Engineer: The target is a lactamase from Bacillus atrophaeus, with this sequence: MTAKLAKEYGYPSPNPTLDVKPVMKVGNTVIEAFYPGEGHSSDNITVWLPQYNLLFGGCFIKSLDAKDLGNLSDANVEQWDESVKKVIEKYPDVKTVVPGHGNWGDESLIFHTIDLIKQHTHKKS
The starting design is a 90-residue minibinder: MDAALKILIQFLQKVWDFMDDGEPDPGKPPSTDDPTRIMKDFKDEVLEDADGSGAPEEDKEEIKEIFKDLQRVVEAIFLLIYAFRRARRQ

Co-folded model of the target and the binder:
Amino acid sequence: MTAKLAKEYGYPSPNPTLDVKPVMKVGNTVIEAFYPGEGHSSDNITVWLPQYNLLFGGCFIKSLDAKDLGNLSDANVEQWDESVKKVIEKYPDVKTVVPGHGNWGDESLIFHTIDLIKQHTHKKS
Amino acid sequence: MDAALKILIQFLQKVWDFMDDGEPDPGKPPSTDDPTRIMKDFKDEVLEDADGSGAPEEDKEEIKEIFKDLQRVVEAIFLLIYAFRRARRQ
Repeated sequence: MTAKLAKEYGYPSPNPTLDVKPVMKVGNTVIEAFYPGEGHSSDNITVWLPQYNLLFGGCFIKSLDAKDLGNLSDANVEQWDESVKKVIEKYPDVKTVVPGHGNWGDESLIFHTIDLIKQHTHKKS
Repeated sequence: MDAALKILIQFLQKVWDFMDDGEPDPGKPPSTDDPTRIMKDFKDEVLEDADGSGAPEEDKEEIKEIFKDLQRVVEAIFLLIYAFRRARRQ
């Protein structure tokens, strides 16, 4: 998969050394990756599309439908809410937030994710 | 919300469902598909729905143009995600 995409976009073949820029441009669309810190996994990445004020969070951001944090086997629950707050700080203009699963929405998904993290840590007290 | 943005969001989530190894889908077998096939299947699904609803050919051609542009964007997004995650693991 990754090698195939790398060839299509002119990136090196599956070479362990990658010259990765955090920002790409495809046509008129700017794409920005951001590592906010650990959360759902130690390496979760968000993607920002400034033309749409859109944040794609994958499993790092939970939909309003989500009642819990999901699979935590790779998670750092202790740092996840701090990491989410860095996303708010970096992208205060966000209008559209897309989780990995479930209904997308606005910035309320970001705060809902923080609430789910607090609920989880409260239960473990 | 315009049609291109809605299609982009659906693409992002469908490709993420394929690539999300961190949240297993118990009803889905391990996938041998790649993102190109996932995106093609989604495009075909949208065109089939439009055809079933009686959409004129010009609407279906507009849909094809939207998918052409957004497929490249979504592929770049997931390439960037993979590259960043891999670089951090080194």
Where does it sit?

Analyst: Binder helix 1 runs past the target's Y52, F56, V98 and the loop from P99 to W104. Helix 3 lies across hydrophobic strand residues such as V26, I31 and V47, and its R85 and R89 form salt bridges with target D43. All structures and binding outcomes here are predictions from modelling, not measurements.

Engineer: The starting design is our baseline. The first trial is W to Y at position 16, in helix 1, where the tryptophan rests on target F56, G58, C59 and G100. Could that weaken the interaction?

Analyst: Unlikely; predicted binding stays similar, and the baseline stands. Tyrosine keeps those partners and hydrogen-bonds to the C59 backbone, while binder D20 loses its bond to target H101. Either aromatic ring seems to suit this spot.

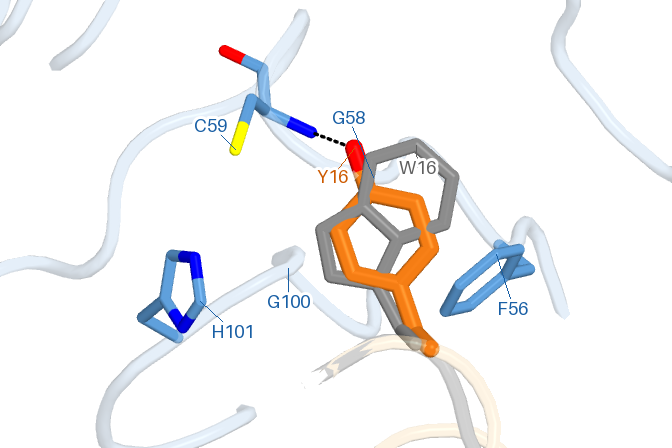
W to Y at position 16 beside target F56, G58, C59 and G100, with the old side chain gray, the new one orange and target residues blue. Dashes in these pictures mark polar contacts in a single prediction; a bond that most other predictions lack is treated as absent in the text.

Engineer: Take L to F at both positions 12 and 79. Binder L12 touches target F56, and L79, in helix 3, touches target L5, A6, Y9 and Y11. Should the pair go into affinity maturation?

Analyst: No; it is predicted to undermine binding. F12 still meets target F56, but F79 only grazes T2 and M24, and binder W16 loses target F56 and C59. The rigid rings may fit poorly, though neither can be blamed alone.

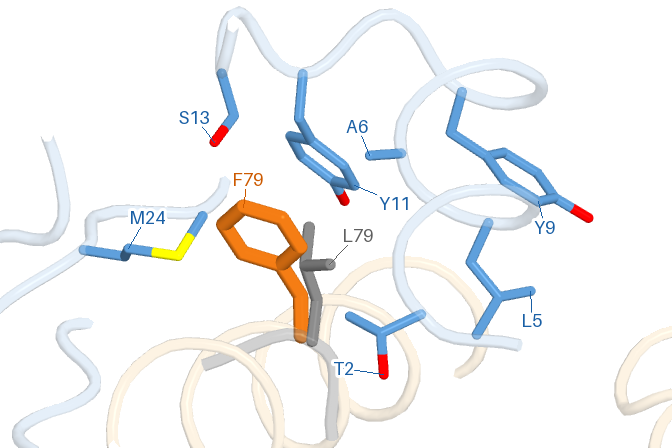
L to F at position 79, with target L5, A6, Y9 and Y11.

Engineer: Does I to A at position 9 impair binding? That helix 1 isoleucine sits against target L54, V98 and W104.

Analyst: No; modelled binding is left intact, and the baseline stays. Alanine still reaches V98 and W104, while binder L8 picks up target L54 and binder K6 meets W104. Those neighbours may make up for the lost bulk.

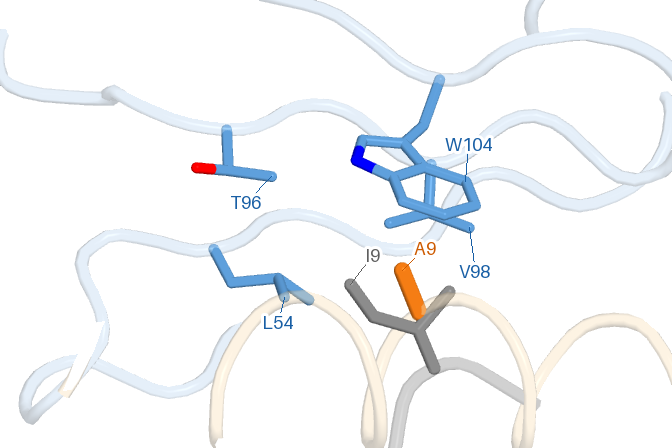
I to A at position 9, with target L54, V98 and W104.

Engineer: Now L to M at position 12, against target F56, with Q to S at position 13. Binder Q13 touches target V98 and hydrogen-bonds to the backbone of P99 and G102. Could these give a tighter hold?

Analyst: No, the predicted hold is looser. Methionine keeps F56, but serine merely brushes V98 and G100, without the backbone bonds. It is probably too short to reach them, although the methionine may also contribute.

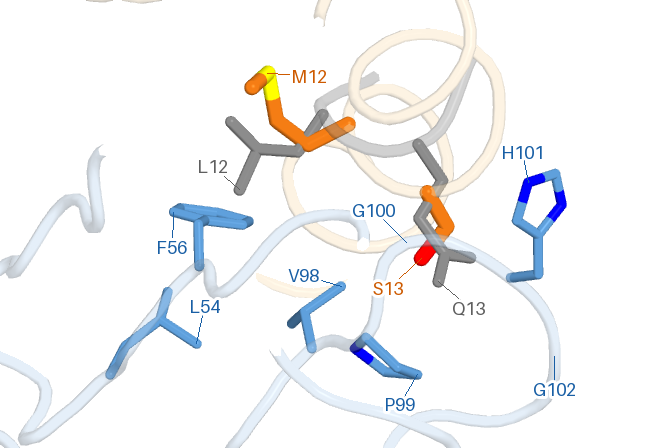
Q to S at position 13 and L to M at position 12, with target F56, V98, P99 and G102.

Engineer: Binder E23 is in a loop, with no stable target contact. Could E to D at position 23 weaken the interaction?

Analyst: Unlikely; computed binding is about the same, so the baseline holds. Aspartate keeps the charge and only skims target N71, so little at the interface changes.

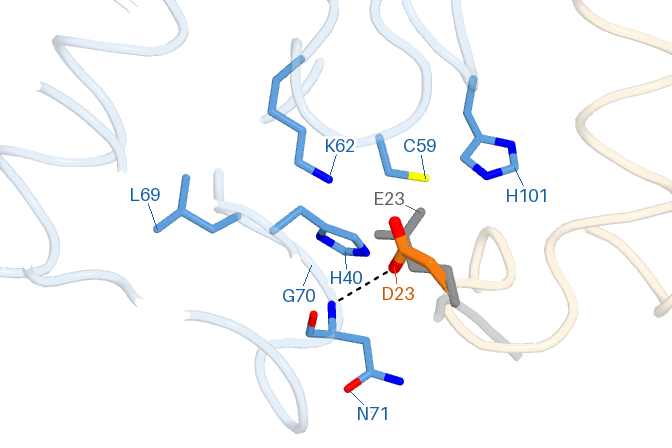
E to D at position 23, near target N71.

Engineer: Should we adopt L to F at position 8 with Q to E at position 13? Binder L8 leans on target Y52, and Q13 bonds to the backbone of target P99 and G102.

Analyst: No; predicted binding is far worse, and the model cannot place the binder reliably. Glutamate cannot donate hydrogen bonds as glutamine does, and phenylalanine may crowd its site. Without a trustworthy structure, both explanations are guesses.

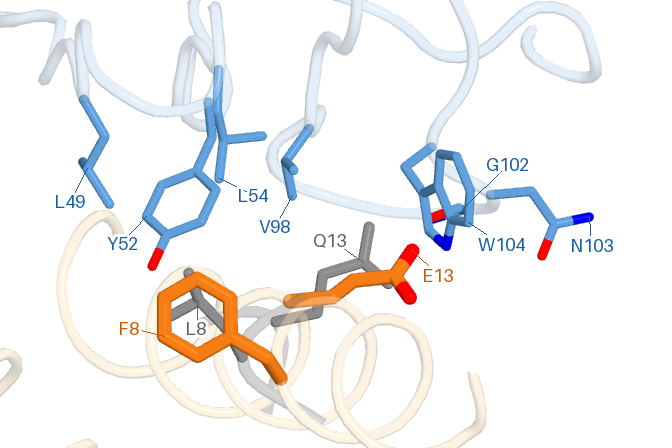
Q to E at position 13 and L to F at position 8, with target Y52, V98 and G102.

Engineer: Does V to Y at position 73 impair binding? This helix 3 valine contacts target V26 and T29.

Analyst: Yes, modelled binding is impaired. Tyrosine hydrogen-bonds to T29 but leaves V26, and the binder shifts, its L8 losing target Y52 and its W16 losing C59 and G100. The ring is probably too large to fit without moving the binder.

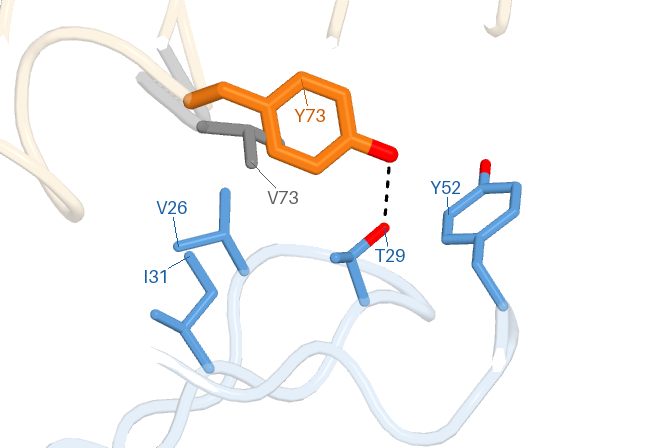
V to Y at position 73, with target V26, T29 and I31.

Engineer: Could E to G at position 75 with A to M at position 83 tighten the hold? In helix 3, E75 touches target L5 and hydrogen-bonds to Y9, while A83 touches target V20.

Analyst: No, the predicted hold stays similar, and we keep the baseline. Glycine gives up those contacts, and methionine still touches V20. The bond to Y9 may be dispensable, unless the two edits offset each other.

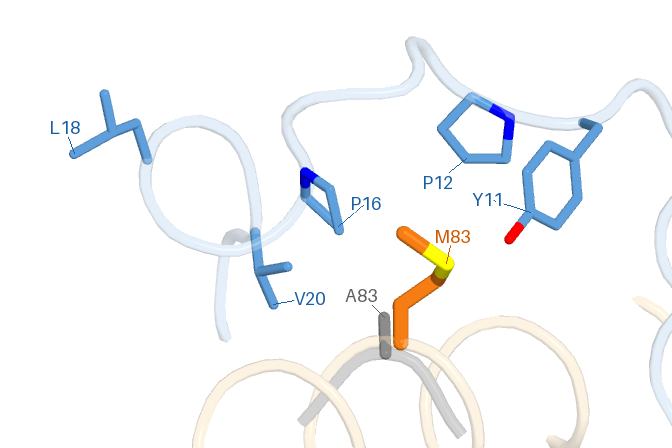
A to M at position 83, near target P16, L18 and V20.

Engineer: Binder D17, in helix 1, hydrogen-bonds to target H101. Could D to G at position 17 weaken the interaction?

Analyst: Yes, the prediction is weaker binding. The bond disappears and the binder moves, with its L8 leaving target Y52 and its W16 leaving C59 and G100. Aspartate probably helps position the helix, and glycine may also make the helix less stable.

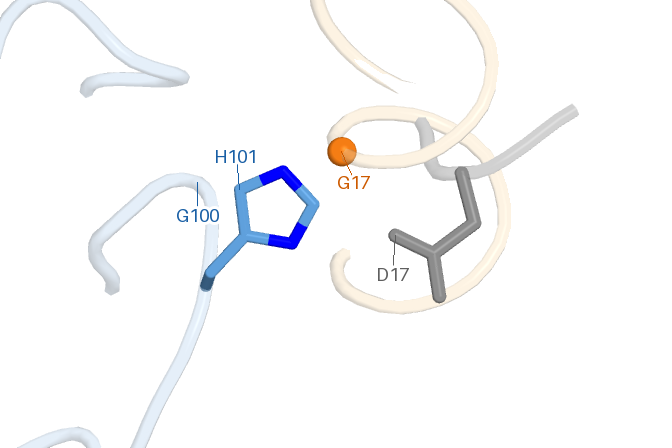
D to G at position 17, with target G100 and H101.

Engineer: Should A to E at position 4 go into affinity maturation? That alanine, early in helix 1, has no lasting target contact.

Analyst: Yes; it is predicted to boost binding, and this design becomes the baseline. Glutamate lies against target Y52 and hydrogen-bonds to it. Its longer side chain apparently reaches a partner that alanine cannot, outweighing losses elsewhere, such as binder I9's contact with target L54.

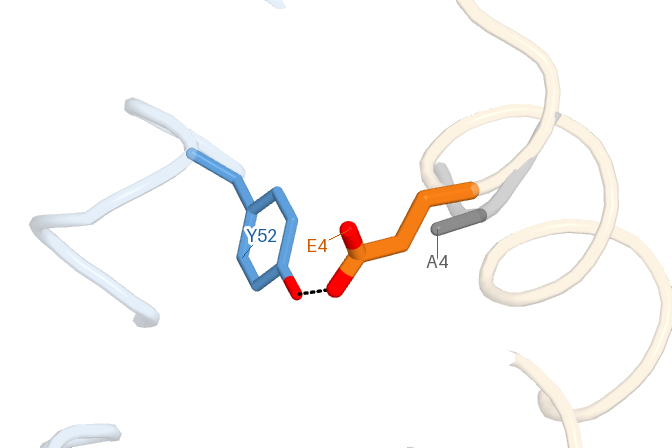
A to E at position 4, beside target Y52.

Engineer: On that baseline, binder I9 touches target V98 and W104. Does I to K at position 9 impair binding?

Analyst: Yes, severely in the prediction, which yields no reliable bound arrangement. Since alanine is tolerated here, the likely problem is a long, charged side chain pushed into a hydrophobic patch.

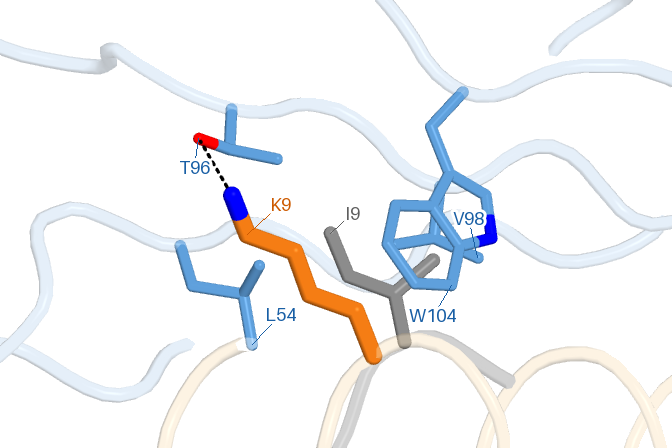
I to K at position 9, with target L54, V98 and W104.

Engineer: Consider E to V at position 75 with F to V at position 78. In this baseline, binder E75 touches target L5, and F78 meets target F56. Could they give a tighter hold?

Analyst: No, a looser hold is expected. V75 settles against target Y9 and Y11, but V78 has no consistent partner. Losing the aromatic contact with F56 is a plausible cause, though this pair doesn't isolate it.

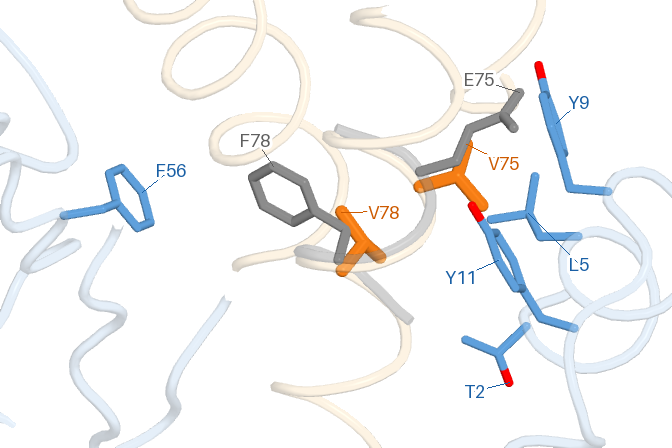
E to V at position 75 and F to V at position 78, with target L5, Y9, Y11 and F56.

Engineer: Binder L8 now sits against target L49 and Y52. Could L to M at position 8 weaken the interaction?

Analyst: Yes, the model suggests it does. Methionine keeps both partners, but the binder shifts and its F84 loses target Y35. Leucine's branched shape may seat the helix better; the local contacts alone don't explain the drop.

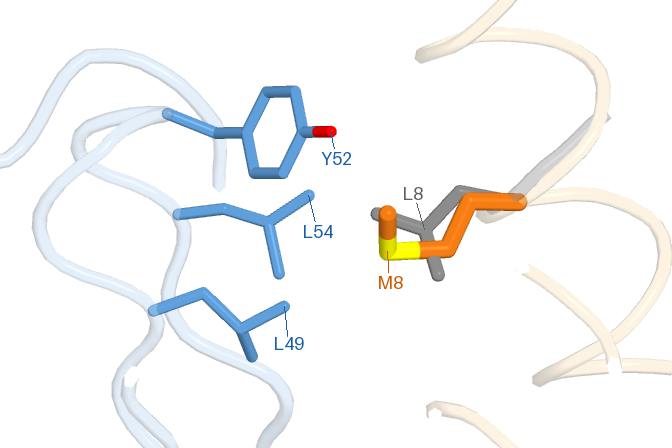
L to M at position 8, with target L49, Y52 and L54.

Engineer: Should we take Q to N at position 13 with F to Y at position 84? Binder Q13 still touches target V98 and bonds to P99 and G102, while F84, in helix 3, contacts target Y35 and I45.

Analyst: No; the pair is predicted to reduce binding. Asparagine keeps the P99 backbone bond but loses G102 and V98. Tyrosine leaves Y35 and lies against P22, A33 and I45. Either the shorter amide or a hydroxyl among nonpolar residues could be responsible.

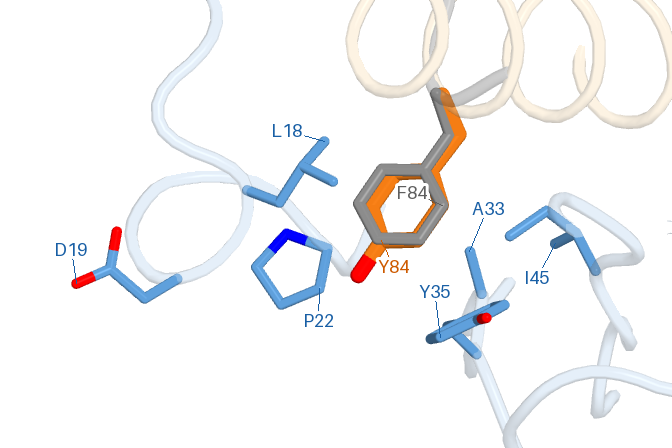
F to Y at position 84, with target P22, A33, Y35 and I45.

Engineer: Does F to M at position 84, alone, impair binding? Again the phenylalanine starts against target Y35 and I45.

Analyst: No, it improves predicted binding and becomes the baseline. Methionine contacts target P22, A33 and I45, and binder I81 gains I45 too. Tyrosine reaches the same residues, so the advantage probably lies in how a flexible, nonpolar chain fits among them.

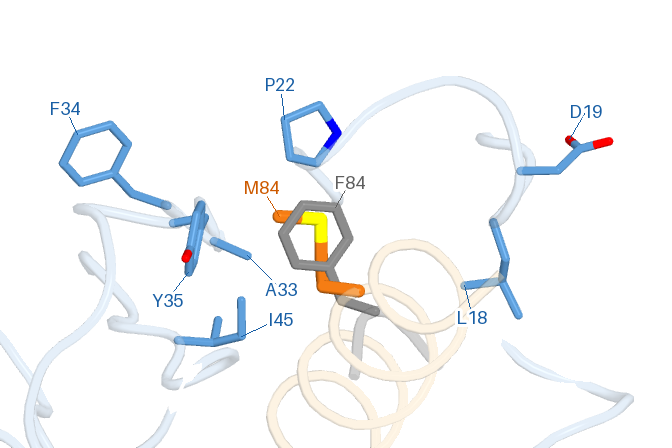
F to M at position 84, with target P22, A33, Y35 and I45.

Engineer: Could F to W at position 78, where the binder's ring meets target F56, tighten the hold?

Analyst: No, the computed hold is looser. Tryptophan fails to keep that contact, and binder E75 loses target Y9. Valine also loses F56, which suggests that phenylalanine's size and shape suit this position.

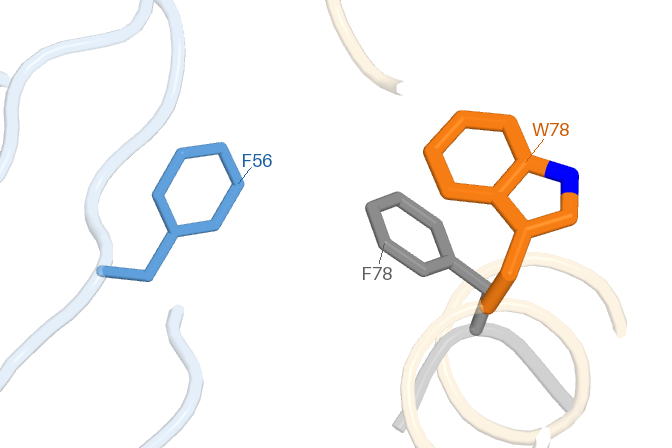
F to W at position 78, near target F56.

Engineer: Next is D to E at position 33 with R to P at position 72. Binder D33 is in a loop without a regular target contact, and R72, in helix 3, touches target V26. Could these weaken the interaction?

Analyst: Unlikely; they are predicted to strengthen it, giving a new baseline. E33 makes no lasting contact, and proline keeps V26. Binder V73 gains target I31, and binder I9 gains T96. Proline's compact ring may suit the nonpolar V26, but neither edit can take the credit alone.

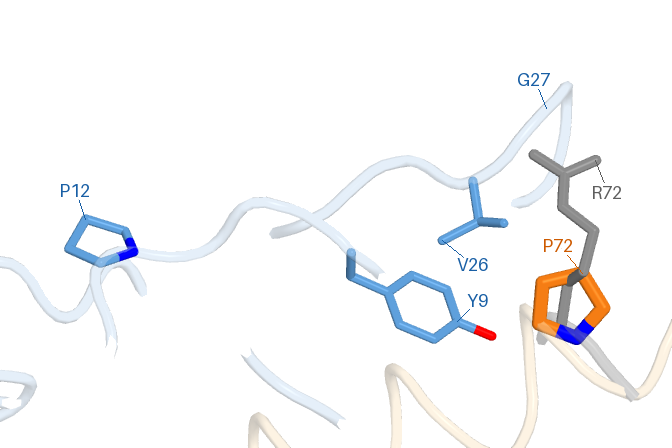
R to P at position 72, near target V26.

Engineer: Which design comes out best overall?

Analyst: That baseline, which carries A to E at position 4, D to E at position 33, R to P at position 72 and F to M at position 84. Its predicted binding is far better than the starting design's, with a confidently modelled interface. Its sequence is: MDAELKILIQFLQKVWDFMDDGEPDPGKPPSTEDPTRIMKDFKDEVLEDADGSGAPEEDKEEIKEIFKDLQPVVEAIFLLIYAMRRARRQ

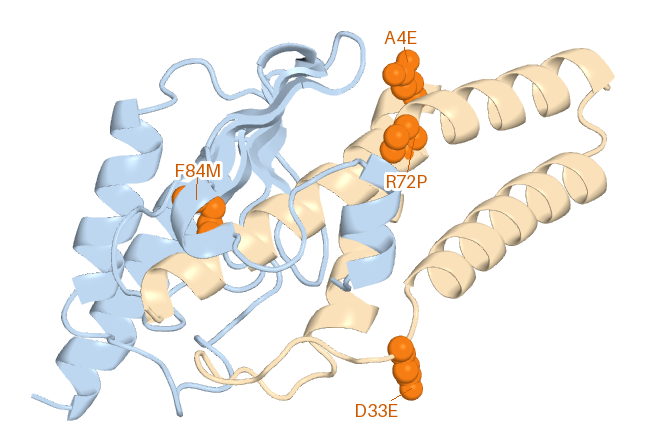
The whole final complex, with the target pale blue, the binder pale orange and side chains that differ from the start as orange spheres.

Engineer: What does this target want from a binder?

Analyst: The predictions favor two helices with closely fitted hydrophobic faces. In binder helix 1, that means leucine at 8, a nonpolar residue at 9, leucine at 12 and tryptophan or tyrosine at 16. In helix 3, they favor valine at 73, phenylalanine at 78 and methionine at 84. Binder I77, L80 and I81 also cover the target's strands, though no trial varies them.

Among polar binder residues, they favor glutamate at 4 for target Y52 and aspartate at 17 for H101. Glutamine at 13 suits the target's loop backbone, although it only ever changes alongside another edit. The salt bridges from binder R85 and R89 to target D43 persist, untested.

The predictions argue against lysine at 9, glycine at 17, methionine at 8 and larger rings at 73 or 78. A new hydrogen bond appears to be worth little if making it displaces the rest of the interface.